The target is the aldehyde-activating protein from Microbulbifer.

Target sequence: MKPFGSCHCGNIPLEVARLPTEVTSCNCSLCRRYAGLWAYYEPSEVNIHYQNPVKSFYIWGDRDIEHHRCHSCGCLTHHITTDKCPVKRIAVNARMAAPELLKNLKIRQVDGASF

Starting minibinder: QSEPERGFDVMMRWFPPIHARKLLRGFRAYREALARGDLDSLAPEDRRVYESMMAQGRRFLAEEAQ

Structure prediction before any mutation:
Amino acid sequence: MKPFGSCHCGNIPLEVARLPTEVTSCNCSLCRRYAGLWAYYEPSEVNIHYQNPVKSFYIWGDRDIEHHRCHSCGCLTHHITTDKCPVKRIAVNARMAAPELLKNLKIRQVDGASF
Amino acid sequence: QSEPERGFDVMMRWFPPIHARKLLRGFRAYREALARGDLDSLAPEDRRVYESMMAQGRRFLAEEAQ
Repeated sequence: MKPFGSCHCGNIPLEVARLPTEVTSCNCSLCRRYAGLWAYYEPSEVNIHYQNPVKSFYIWGDRDIEHHRCHSCGCLTHHITTDKCPVKRIAVNARMAAPELLKNLKIRQVDGASF
Repeated sequence: QSEPERGFDVMMRWFPPIHARKLLRGFRAYREALARGDLDSLAPEDRRVYESMMAQGRRFLAEEAQ
């Protein structure tokens, strides 16, 4: 596993099997408010090692996705599909990574609002 | 594999999974209507999803070929 990044206070360090080259920026209602840059992984490809194991997330609607944040500093670190979601995936927010990683990422703009 | 099928696969890879249920339903409705020879039978919401899917999938496929 390779270090990817963390929330600002360090409570939620993120590790990934391989560093991303592309991330998704979606214009849907929630994503435009969060301003997330999503790198997608299979669950086995991500380690999330909470220093303080207090979990905080937002879930709504069909309850397909948990959007997780640090309970202390508020950084939106990752989202996880639930058993209700028809796909299984973890996404890490590339905004948690250092500028050196970010500057070389291709940002894929997707139009989720058109659905 | 047809172009619509390749486009759908690319979109499922790149869209946030919050959209997965709509994409799957829209693509299934399209395939079933195509098999019946009756694309005019698509419900308006399924047609909207399918048309967006085709446009964005085509764009992503073109970007990957570059």

All structures and binding outcomes here are computed predictions, not measurements.

Q: Binder K22, in helix 2, hydrogen-bonds to the backbone of target F115. What does K22->Y do?

A: Predicted binding is weaker, so the starting design remains the current lead. Tyrosine rests against target F115 without the hydrogen bond, which suggests that ring contact is a poor substitute.

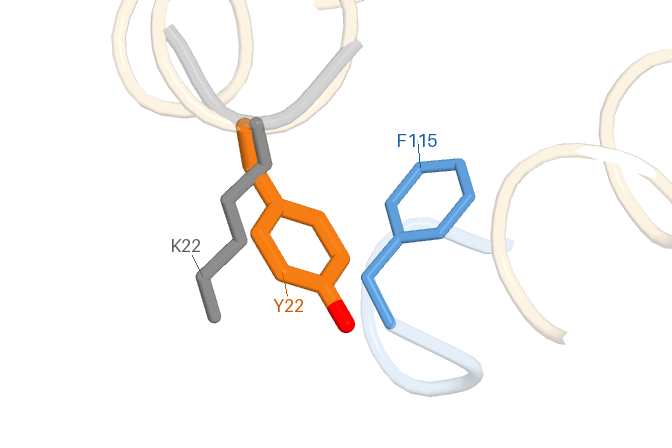
K22->Y beside target F115, with the old side chain gray, the new one orange and target residues blue. Dashes in these pictures mark polar contacts in a single prediction; only those that persist from model to model count as bonds in the text.

Q: Binder W14, in helix 1, lies against target E22 and R108 and makes a backbone hydrogen bond to T24. How does W14->G fare?

A: Predicted binding is about the same, and the change is not kept. Glycine retains the bond, and binder V10 gains a backbone bond to target R108, perhaps offsetting the missing ring.

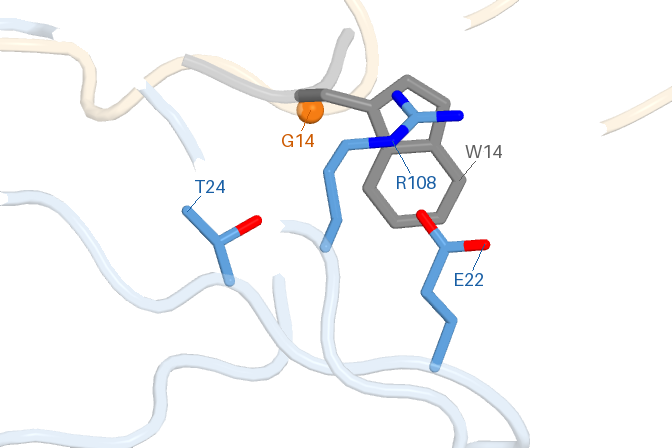
W14->G with target E22, T24 and R108.

Q: In helix 1, the backbone of binder M12 hydrogen-bonds to target R89. What follows from M12->W?

A: Expected affinity hardly moves, so the current lead stays. Tryptophan keeps the bond and reaches target V87, but this extra nonpolar contact seems to add little.

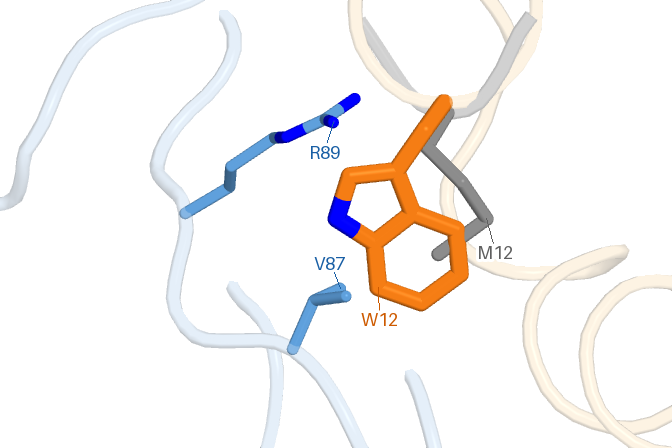
M12->W with target V87 and R89.

Q: Binder F15, in a loop, touches target V110, D111 and F115, and its backbone bonds to R89. What about F15->Y?

A: It is about as likely to bind, by the model, and is set aside. Tyrosine adds contact with target G112 and swaps the R89 bond for one to the D111 backbone, possibly an even trade.

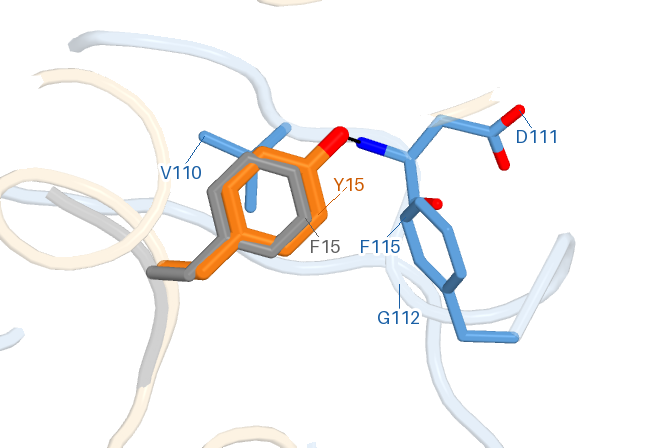
F15->Y with target V110, D111, G112 and F115.

Q: How does W14->N compare, replacing the binder ring that meets target E22 and R108?

A: Predicted binding is similar, and tryptophan stays. Asparagine loses target E22 but hydrogen-bonds to R108 and keeps the backbone bond to T24. A large ring appears optional here.

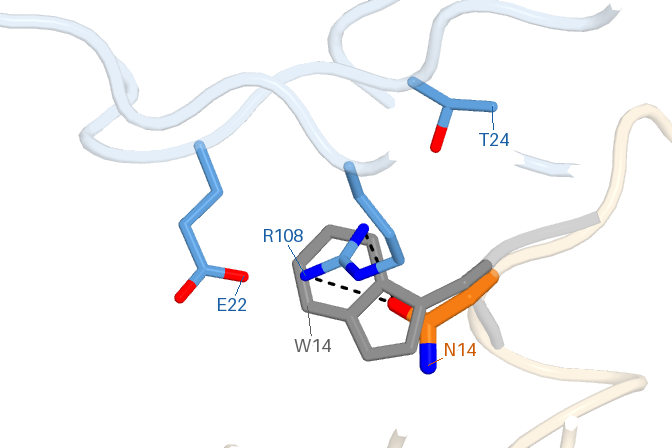
W14->N with target E22, T24 and R108.

Q: Binder Q56, in helix 3, touches target D111 and hydrogen-bonds to its backbone. What does Q56->H bring?

A: It is expected to leave affinity about level and is not adopted. Histidine has no lasting target contact, so the contacts do not explain why it is tolerated.

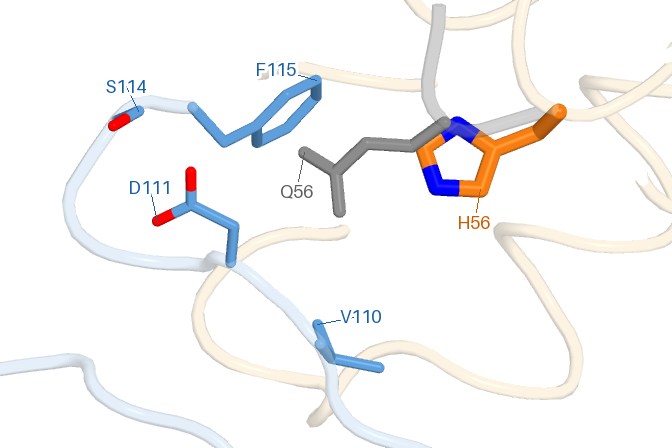
Q56->H with target V110, D111, S114 and F115.

Q: Binder L23, in helix 2, leans on target F115. What happens with L23->G?

A: Predicted binding shows little difference, leaving the current lead in place. Glycine loses the contact, but binder M53 now meets target F115 and may cover for it.

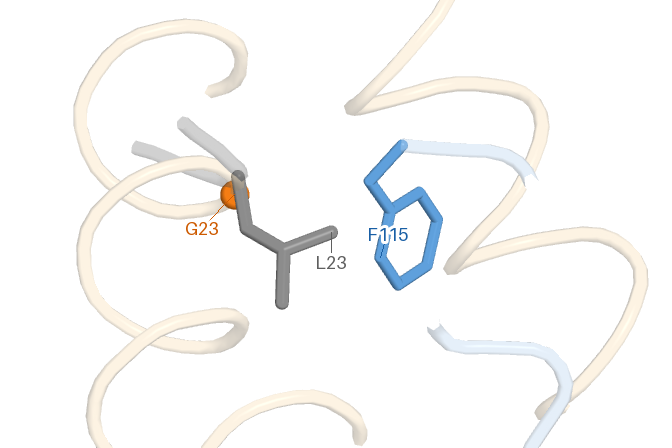
L23->G with target F115.

Q: From helix 3, binder R48 hydrogen-bonds to the backbone of target F115. What is the effect of R48->D?

A: The variant is predicted to bind more weakly and is dropped. Aspartate makes no steady target contact. It is probably too short, and its negative charge may be unwelcome near the target's C-terminus.

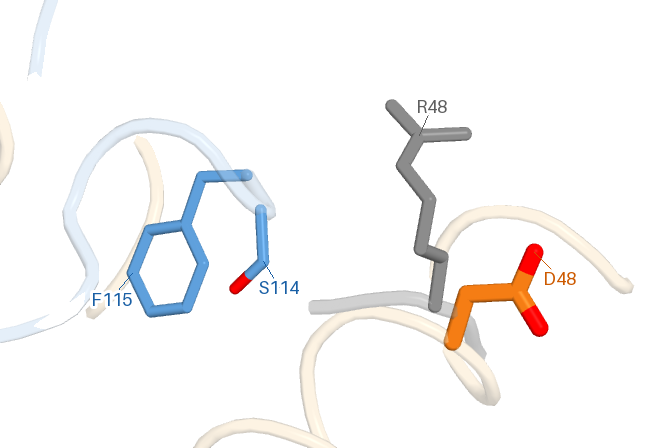
R48->D with target S114 and F115.

Q: Binder S52, also in helix 3, hydrogen-bonds to target S114 and touches F115. How does S52->K fare?

A: It is predicted to bind much more tightly and becomes the current lead. Lysine gives up the hydrogen bond but lies against both target residues, while binder M53 gains contact with target F115. The longer side chain may cover this end of the target better.

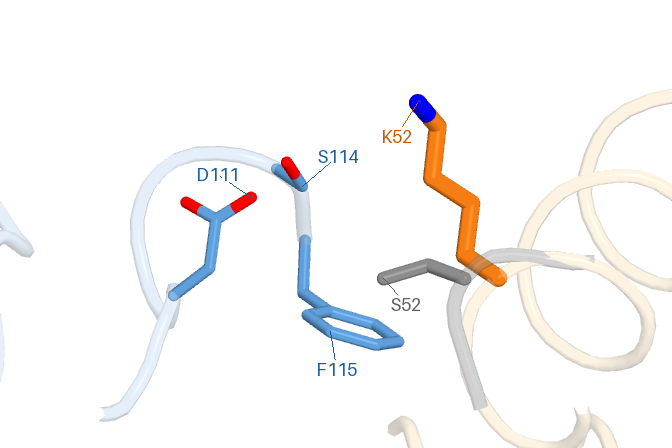
S52->K with target D111, S114 and F115.

Q: With K52 now in the binder, what does M12->A do at the position whose backbone bonds to target R89?

A: Predicted binding is much weaker, so methionine stays. The bond survives, but binder M11 and M53 lose target F115. Since tryptophan was tolerated in the starting design, bulk here may help seat the surrounding residues.

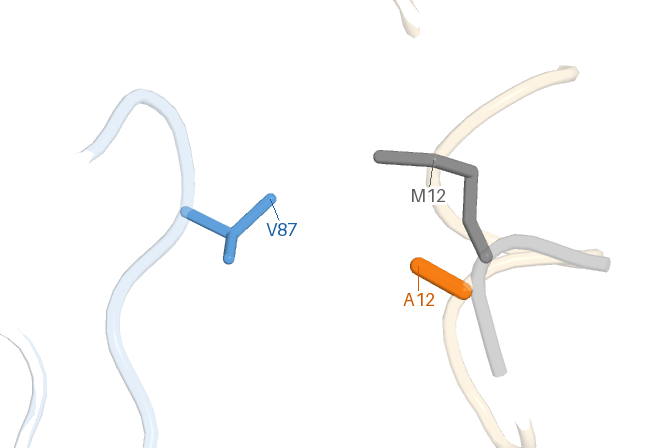
M12->A with target V87.

Q: Binder W14 still touches target E22 and R108 and bonds to T24. What about W14->L?

A: Expected affinity is roughly unchanged, and the current lead stands. Leucine's backbone bonds to target R108 instead, while binder I18 gains target C28 and L30. These contacts may balance those lost.

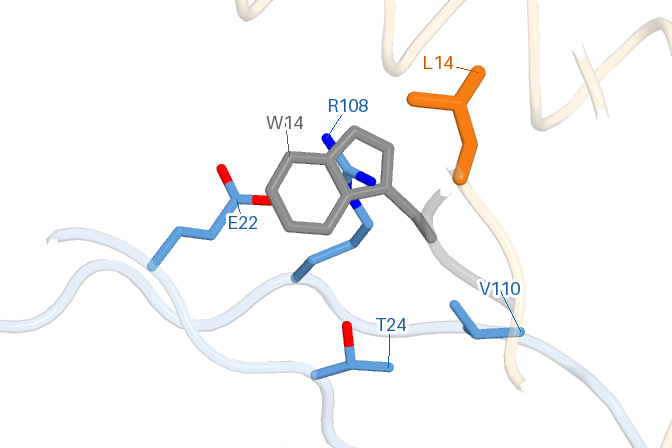
W14->L with target E22, T24, R108 and V110.

Q: Binder A20, in helix 2, sits against target V87. What comes of A20->F?

A: The design is far less likely to bind, by the model, and is discarded. Phenylalanine touches target V87 and R89, but binder P17 loses target H79. The ring may nudge the helix out of its close fit.

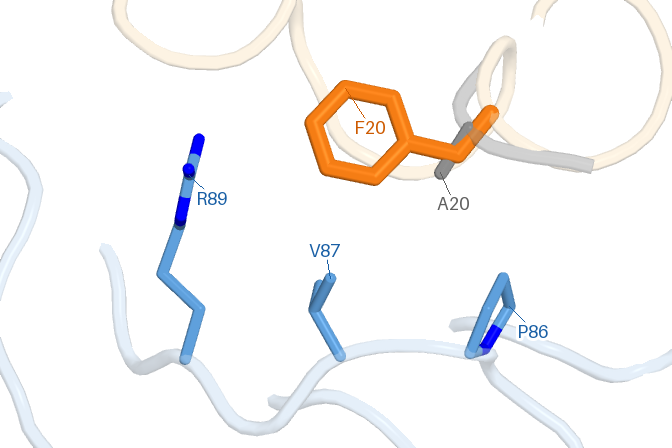
A20->F with target P86, V87 and R89.

Q: This trial returns to binder Q56, which bonds to the backbone of target D111. How does Q56->I do?

A: It is expected to reduce affinity sharply and is not kept. Isoleucine finds no steady partner, and binder F15 loses target D111. Histidine also lost the bond without penalty, so isoleucine's branched, nonpolar shape or the new binder neighbor K52 may be responsible.

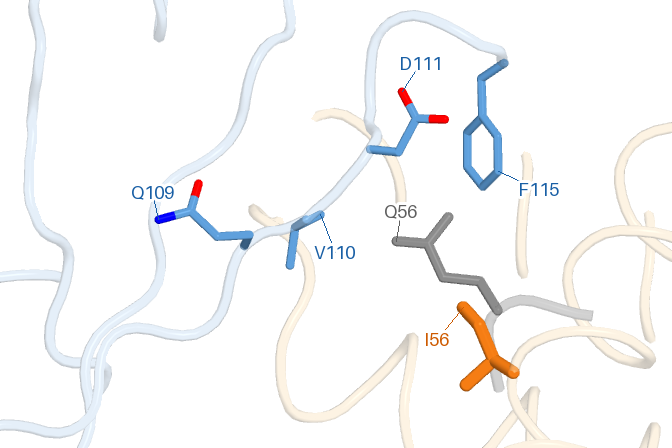
Q56->I with target Q109, V110, D111 and F115.

Q: What if the binder alanine touching target V87 gains a hydroxyl, through A20->S?

A: This is expected to be a much weaker binder, so alanine stays. Serine holds no target contact, and binder M12 and F15 lose their backbone bonds to target R89. A polar group probably suits this nonpolar spot poorly.

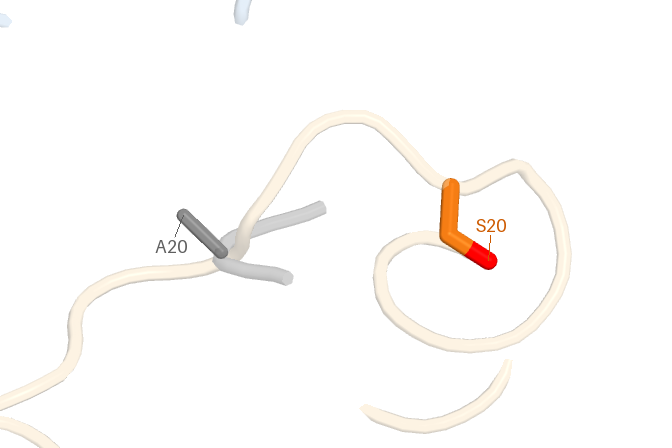
A20->S, with the old binder laid onto the new pose and no target residue near enough to draw.

Q: Binder P16, in the loop, rests on target T24 and C26. What does P16->V do?

A: Predicted binding is far weaker, and proline is retained. Valine touches target C26 and C31 and makes a backbone bond to Y40. These gains may not repay the loss of proline's rigidity.

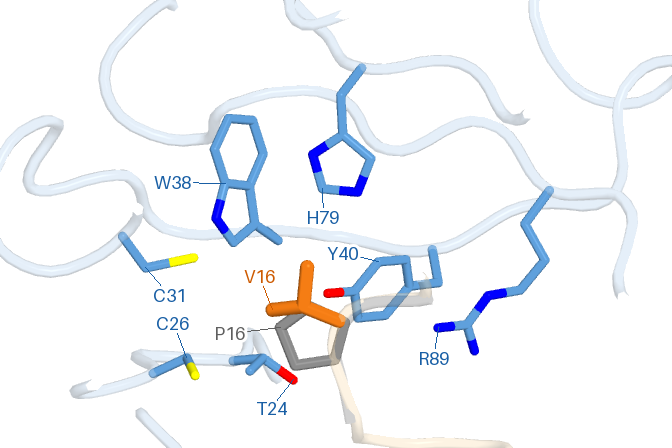
P16->V among target residues including T24, C26, C31 and Y40.

Q: In the current lead, binder R48 hydrogen-bonds to the backbone of target S114. What follows from R48->W?

A: It is predicted to bind much more weakly and is set aside. Tryptophan only grazes target S114, and binder V49 loses target F115. As with aspartate, losing a long, positive hydrogen-bond donor is the likely cost.

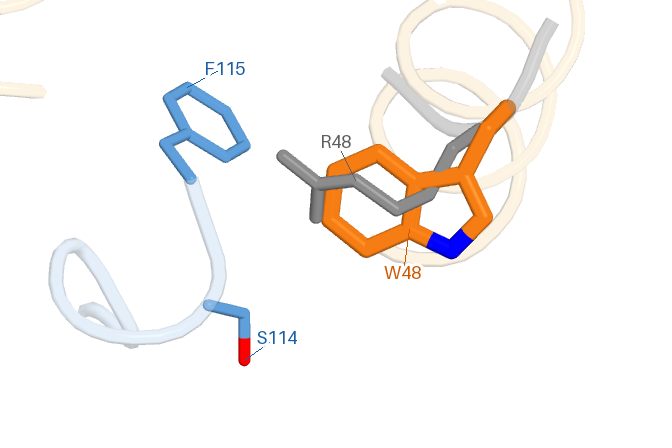
R48->W with target S114 and F115.

Q: Binder F15 contacts target V110, D111 and F115, with a backbone bond to R89. How does F15->A compare?

A: It is expected to enhance affinity and joins S52->K in the current lead. Alanine keeps only the backbone bond, while binder P16, H19 and A20 gain target C31, F115 and P86, respectively. Removing the ring may let these neighbors settle closer.

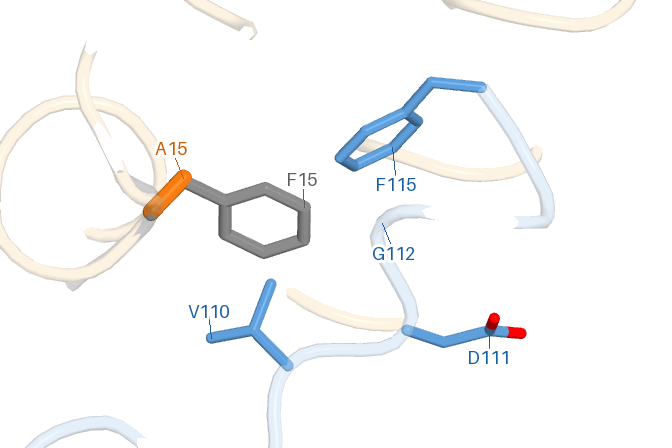
F15->A with target V110, D111, G112 and F115.

Q: Binder F60, in helix 3, lies against target R108 and V110. What happens with F60->D?

A: By the model, it is much less likely to bind, and the change is rejected. Aspartate forms no lasting contact, even with the positive target R108. This strand seems to prefer a broad nonpolar surface.

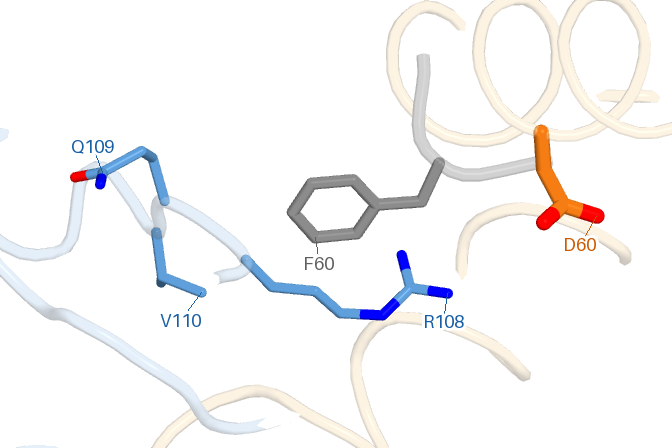
F60->D with target R108, Q109 and V110.

Q: Binder A15 bonds to target R89 through its backbone. What does A15->G do?

A: The variant is far less likely to bind, by the model, so alanine remains. Its placement on the target is too uncertain to read contacts from. Glycine may make the loop too flexible.

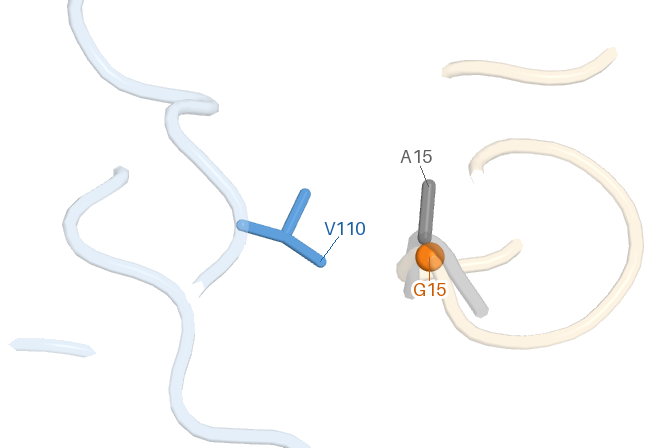
A15->G with target V110.

The best design in the series carries F15->A + S52->K. It is predicted to bind much more tightly than the start, with a confidently modelled interface.

Its sequence: QSEPERGFDVMMRWAPPIHARKLLRGFRAYREALARGDLDSLAPEDRRVYEKMMAQGRRFLAEEAQ

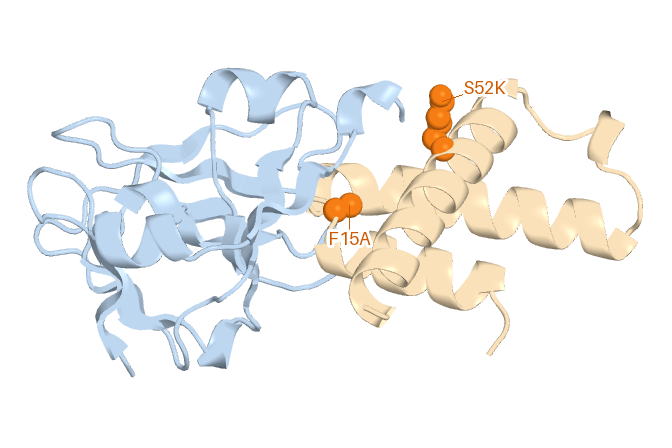
The whole complex, with the target pale blue, the binder pale orange and the side chains from F15->A + S52->K as orange spheres.

The predictions favor a compact, firm binder loop, with alanine at 15 and proline at 16, followed by a small nonpolar residue at 20 against target V87. Around target S114 and F115, they favor long, positive side chains at binder 22, 48 and 52. They also favor bulk at binder 12 and an aromatic ring at 60, over target R108 and V110. Binder P17, against target Y40, I65, H79 and T81, and binder R21, salt-bridged to target D62 and D64, look central but were never varied.

Binder 14 and 23 tolerate the changes tried. The predictions argue against alanine at binder 12, glycine at 15, valine at 16, bulk or polarity at 20, tyrosine at 22, aspartate or tryptophan at 48, isoleucine at 56 and aspartate at 60.